Client: My target is a glycosyltransferase family 2 protein from Pseudomonas viridiflava, possibly one domain of it: RIEYLHPERPLVSIIITTHDQLAALERCVDSLLSNTSYLNYEVLIVDKASETPEAQAWFAAMGQLGTQKLRIFTLSETGSVATAQNMAAREARGDYLVMLSPHSIIH

My starting nanobody is: QVQLVESGGGLVQPGGRLRLSCAASGFTSNIRVMQWYRQSPGTERELVAAISISSGLTDYGDSVKGRFTISRDNAKTTVYLEMNSLKPEDTATYYCSAYDGLKRYWGRGTQVTVSS

Where do they meet?

Consultant: At a mostly helical site. Numbering each chain sequentially, binder R32 in CDR1 forms a salt bridge with target E26 and rests against target W58 and A61. In CDR2, binder S52 meets target M62, and binder L57 lies against target L33, K69 and L70. CDR3 reaches target A61 and Q64. All structures and binding effects here are computed, not measured.

Client: What happens with the binder swaps S54G/G101S?

Consultant: Computed binding goes down sharply, with no reliable pose. Originally, S54 in CDR2 grazes target E26, D30 and W58, while G101 in CDR3 skims target A57, A60 and A61. A side chain may not fit against those alanines, or the new glycine may loosen CDR2. The start remains the running best.

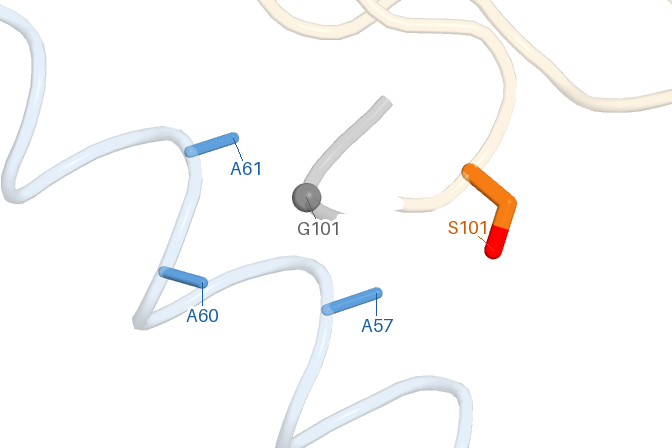
G101S laid onto the earlier pose near target A57, A60 and A61, with the old residue gray, the new orange and the target's blue. These views use one predicted model apiece and draw its polar contacts as dashes; a bond that most other predictions lack is treated as absent in the text.

Client: And V33I/D100Y?

Consultant: This is a much poorer predicted binder and is dropped. V33 in CDR1 sits against target A61, and D100 in CDR3 brushes target A57 and A61. Both swaps add bulk and could crowd the helix, though there is no dependable pose to confirm it.

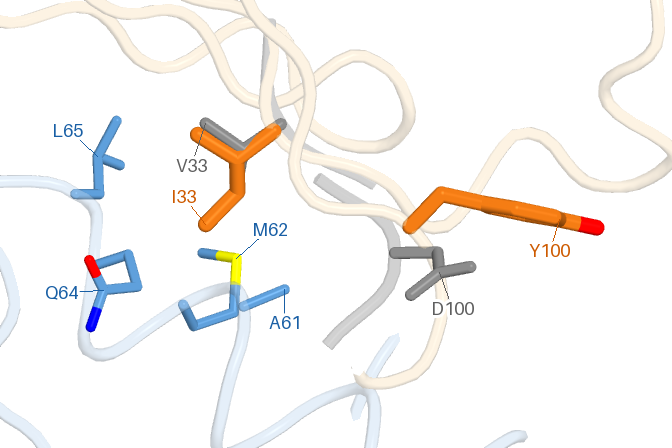
V33I/D100Y laid onto the earlier pose, with target A61, M62, Q64 and L65.

Client: How about I51T/G101T?

Consultant: It underperforms badly in silico, with no convincing placement. I51 in CDR2 only grazes target L65, so a polar replacement might instead disturb the nanobody's own packing. Threonine at 101 also puts a branched side chain where glycine skims the target's alanines.

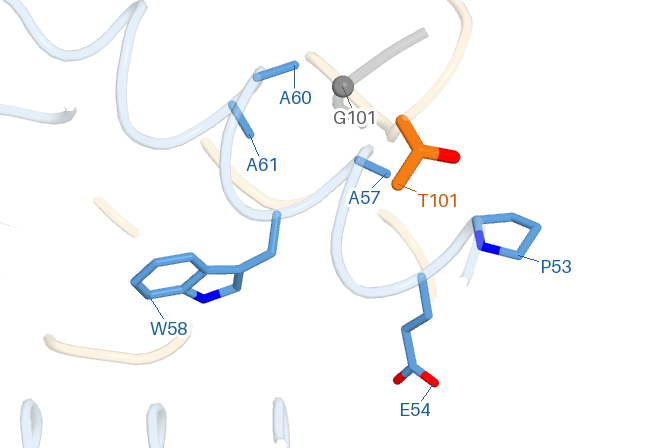
G101T on the earlier pose, near target A57, W58, A60 and A61.

Client: What does R32I/Y99F do?

Consultant: Predicted binding is far weaker, and the pose is uncertain. Isoleucine cannot reproduce R32's salt bridge to target E26. Y99 in CDR3 lies against target A61 and Q64, and phenylalanine keeps its ring but loses its polar hydroxyl. Either loss could matter, and neither swap is kept.

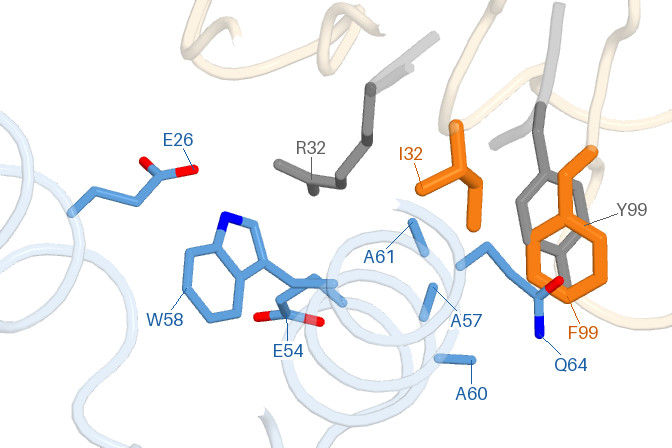
R32I/Y99F with target E26, W58, A61 and Q64.

Client: And R32Y/Y99R, at the same positions?

Consultant: Computed binding goes up, making this the running best. Y32 gives up the salt bridge but lies against target A57, W58 and A61, a nonpolar patch that plausibly suits a ring. R99 keeps contact with target A61, and binder V33 gains target M62. The salt bridge appears dispensable here, though neither swap can take sole credit.

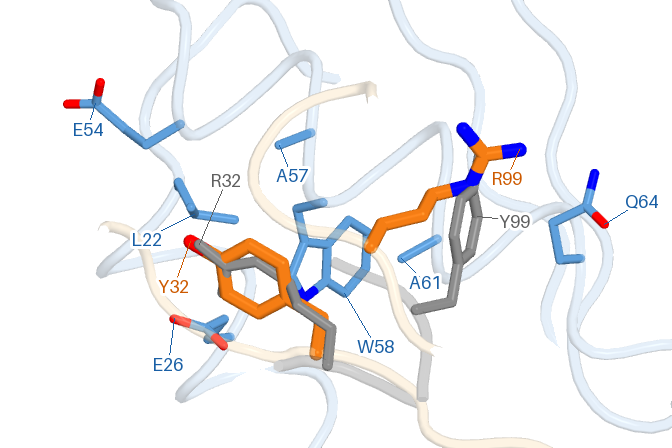
R32Y/Y99R with target E26, A57, W58, A61 and Q64.

Client: From there, what about S55N/L102Q?

Consultant: The pair is predicted to be deleterious and is left behind. N55 in CDR2 settles against target L33, which serine only brushes. Position 102 in CDR3 stays at the fringe, near target Q56 and A60. Elsewhere, binder L57 loses target T67, and binder D59 loses a hydrogen bond to the target's G66 backbone.

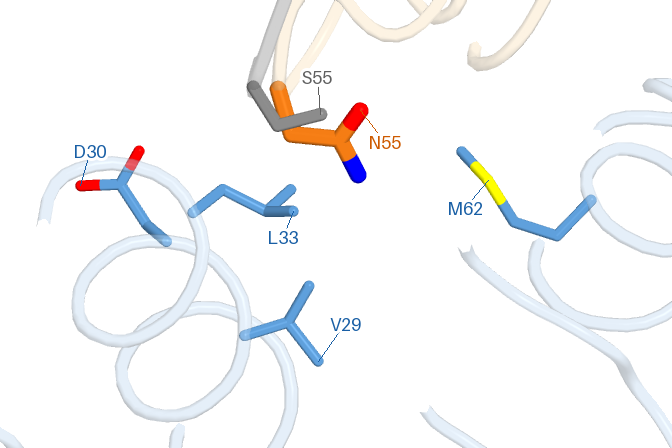
S55N with target V29, D30, L33 and M62.

Client: How does S52F/S55K fare?

Consultant: Computed binding drops steeply, and no trustworthy pose emerges. Little S52 already touches target M62, so phenylalanine may lack room. Lysine at 55 could in principle pair with target D30, but nothing shows that it does.

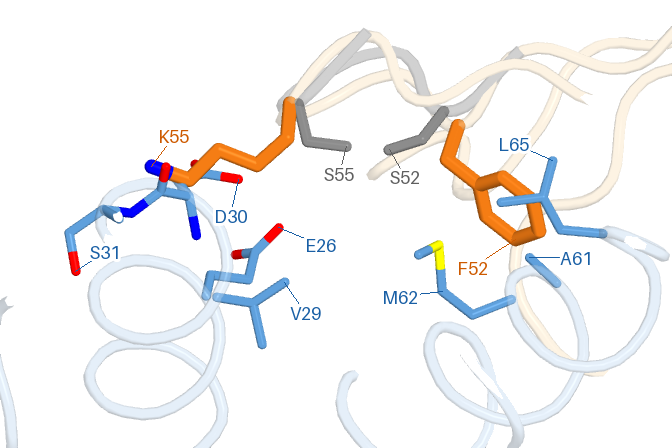
S52F/S55K on the earlier pose, with target E26, D30, M62 and L65.

Client: What about L57I/L102I?

Consultant: That design is a far poorer predicted binder, without a settled pose. In the running best, L57 nestles among target L33, L65, T67, K69 and L70, whereas L102 hardly reaches the target. Isoleucine branches closer to the backbone, which might spoil the fit at 57 despite similar hydrophobicity.

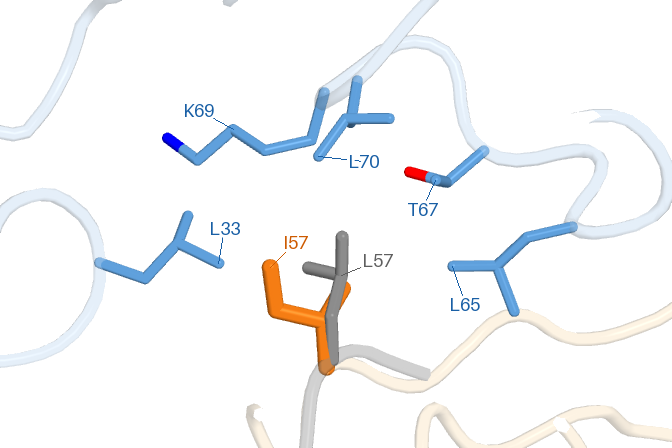
L57I on the earlier pose, among target L33, L65, T67, K69 and L70.

Client: And S55N/R104N?

Consultant: It outperforms the running best in silico, and both swaps carry forward. N55 again meets target L33, while N104 in CDR3 only grazes target Q64, to which arginine makes a hydrogen bond. The target T67 and G66 contacts go, as with S55N/L102Q, and binder L57 also loses target L65. The opposite outcomes point to the partner swaps, but the contacts don't explain the gain.

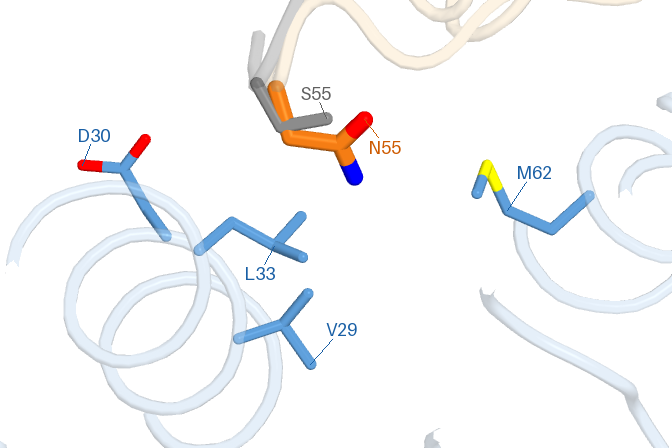
S55N beside target V29, D30, L33 and M62.

Client: What comes of Y32E/R99S?

Consultant: Predicted binding is much weaker, with no credible pose. Glutamate removes the ring lying on target A57 and W58 and may be repelled by target E26. Serine is probably too short to replace R99, which in the running best touches target A60 and A61 and hydrogen-bonds to target Q64.

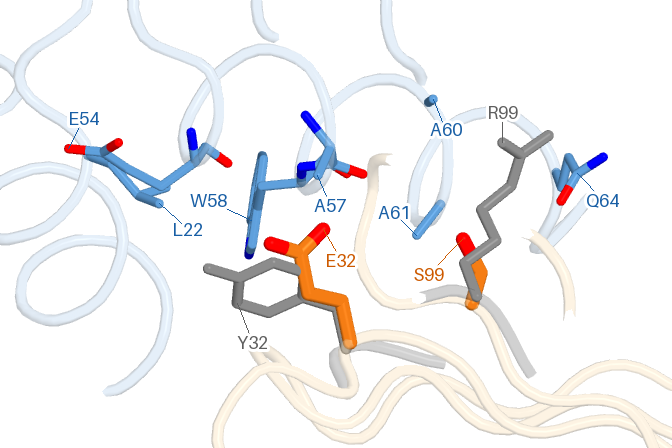
Y32E/R99S on the earlier pose, with target A57, W58, A61 and Q64.

Client: And V33I/S54N?

Consultant: It is predicted to be strongly deleterious, and its placement is unresolved. V33 sits against target A61 and M62, while S54 is peripheral. Both designs containing V33I lose their pose, suggesting little room for an extra methyl group, though neither isolates that swap.

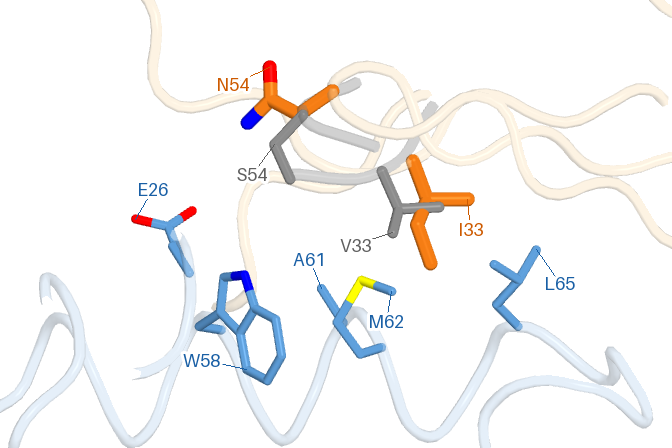
V33I/S54N with target E26, W58, A61, M62 and L65.

Client: What does N30S/A50G do?

Consultant: Predicted binding is stronger, so this becomes the running best. Position 30 in CDR1 makes no lasting contact either way, and position 50 in CDR2 still only skims target L65. The gains lie elsewhere: binder V33 reaches target L65, binder Q35 hydrogen-bonds to target Q64, and binder L57 regains target T67. Trimming these side chains may let the surfaces settle closer.

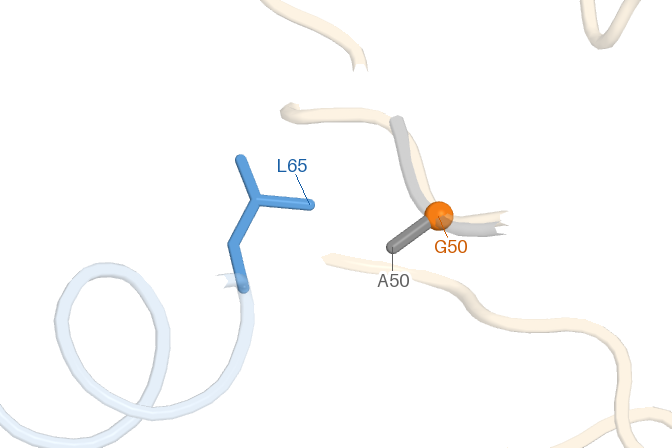
A50G beside target L65.

Client: How about I51R/N104W?

Consultant: This is predicted to be roughly neutral, so the running best stands. Position 51 makes only glancing contact with target L65 as either residue. N104, by now hydrogen-bonded to target Q64, gives way to a tryptophan lying against that glutamine, so packing may compensate for the lost bond.

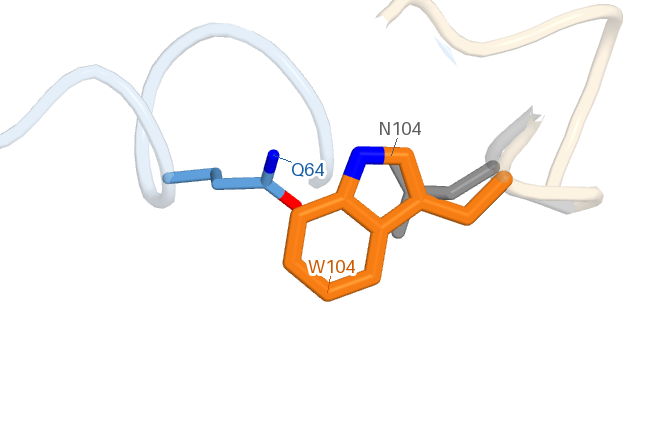
N104W beside target Q64.

Client: And S54K/L57F?

Consultant: Computed binding falls a long way. K54 gains a salt bridge to target E26, and F57 adds target V29 to leucine's contacts, but binder N55 loses target L33. The larger residues may displace their neighbor, though the contacts don't account for so large a drop. Added contacts need not mean a better fit.

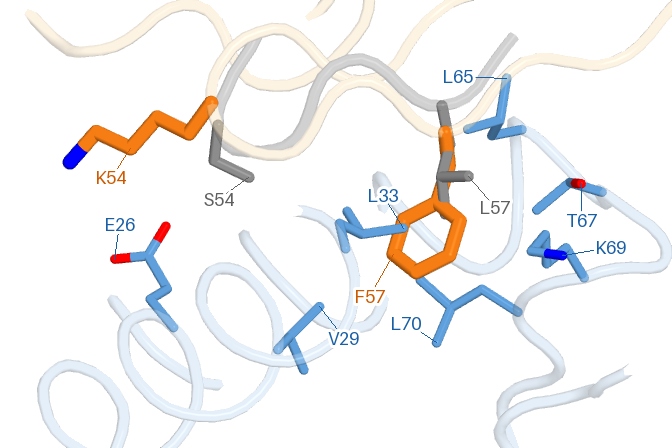
S54K/L57F with target E26, V29, L33, T67, K69 and L70.

Client: What about the reversions N55S/N104R?

Consultant: The design underperforms by a wide margin in silico. S55 retains only a light touch on target D30 and L33. R104 fails to keep asparagine's hydrogen bond to target Q64, and binder Q35 loses its own. Loosening both areas together could explain the result.

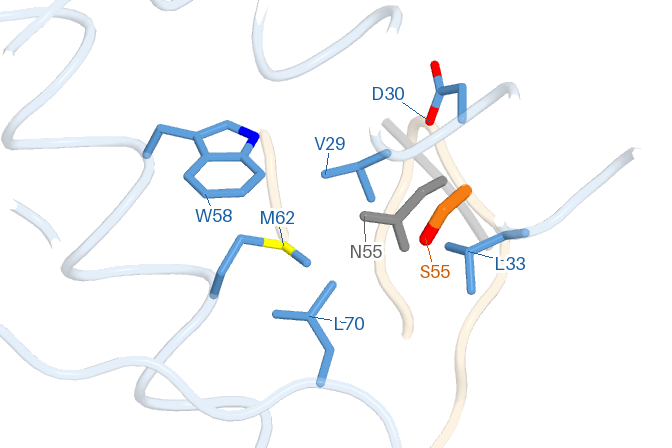
N55S with target V29, D30, L33 and M62.

Client: How does L57P/G101Q turn out?

Consultant: It is a much poorer predicted binder that cannot be placed reliably. Proline constrains the backbone and lacks leucine's reach toward target L33, T67, K69 and L70. Glutamine adds bulk where G101 passes target A57. Either could be responsible.

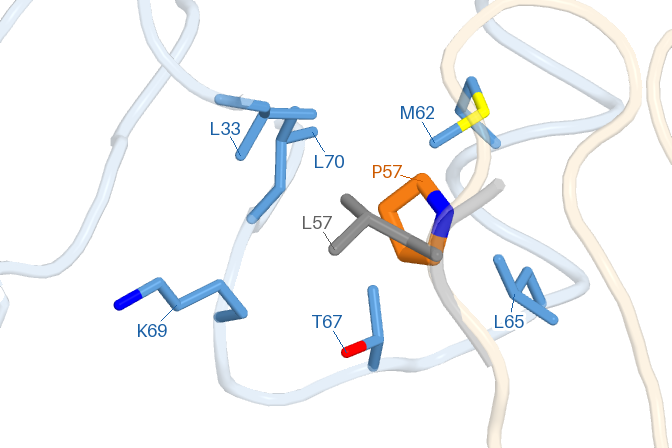
L57P on the earlier pose, with target L33, T67, K69 and L70.

Client: And Y32R/N55S?

Consultant: Computed binding goes down heavily. R32 touches target W58 and A61, losing tyrosine's contact with target A57 without recovering the salt bridge. S55 slackens against target L33, and binder V33 loses target M62. Extra packing by binder R99 on target A60 and Q64 apparently cannot compensate.

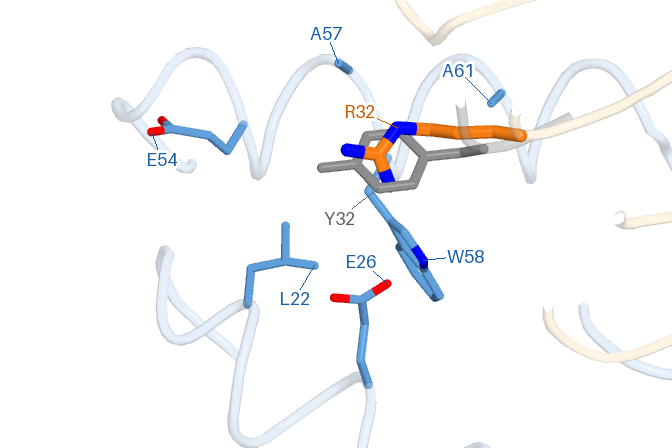
Y32R with target E26, A57, W58 and A61.

Client: Which design is best overall?

Consultant: The one carrying N30S/R32Y/A50G/S55N/Y99R/R104N. It is a far better predicted binder than the start, with a confidently modelled interface.

Its sequence is: QVQLVESGGGLVQPGGRLRLSCAASGFTSSIYVMQWYRQSPGTERELVAGISISNGLTDYGDSVKGRFTISRDNAKTTVYLEMNSLKPEDTATYYCSARDGLKNYWGRGTQVTVSS

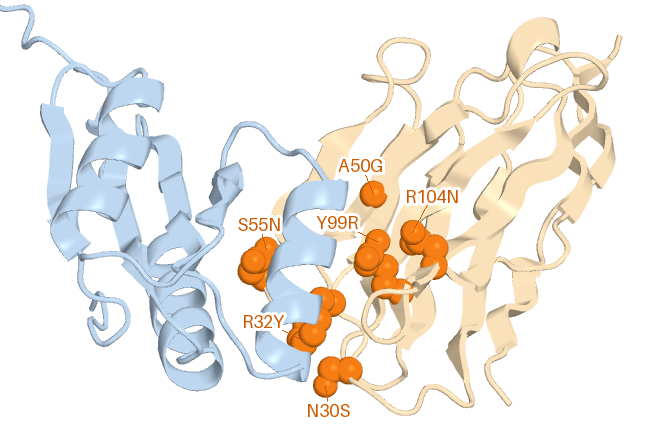
The final complex, target pale blue and binder pale orange, with side chains that differ from the start as orange spheres.

Client: So what does this target want from a binder?

Consultant: The predictions favor close nonpolar packing plus hydrogen bonds to target Q64, though paired swaps make each preference an inference. On the binder, that means tyrosine at 32 against target A57 and W58, valine at 33 against target A61, M62 and L65, and leucine at 57 among target L33, T67, K69 and L70. Asparagine at 55 adds contact with target L33. Binder Q35, R99 and N104 supply polar partners for target Q64, although tryptophan seems tolerated at 104.

They also favor small residues at binder positions 50, 52 and 101. They argue against extra bulk at 33, reshaping L57, returning 55 to serine, or combining an acidic residue at 32 with a short one at 99.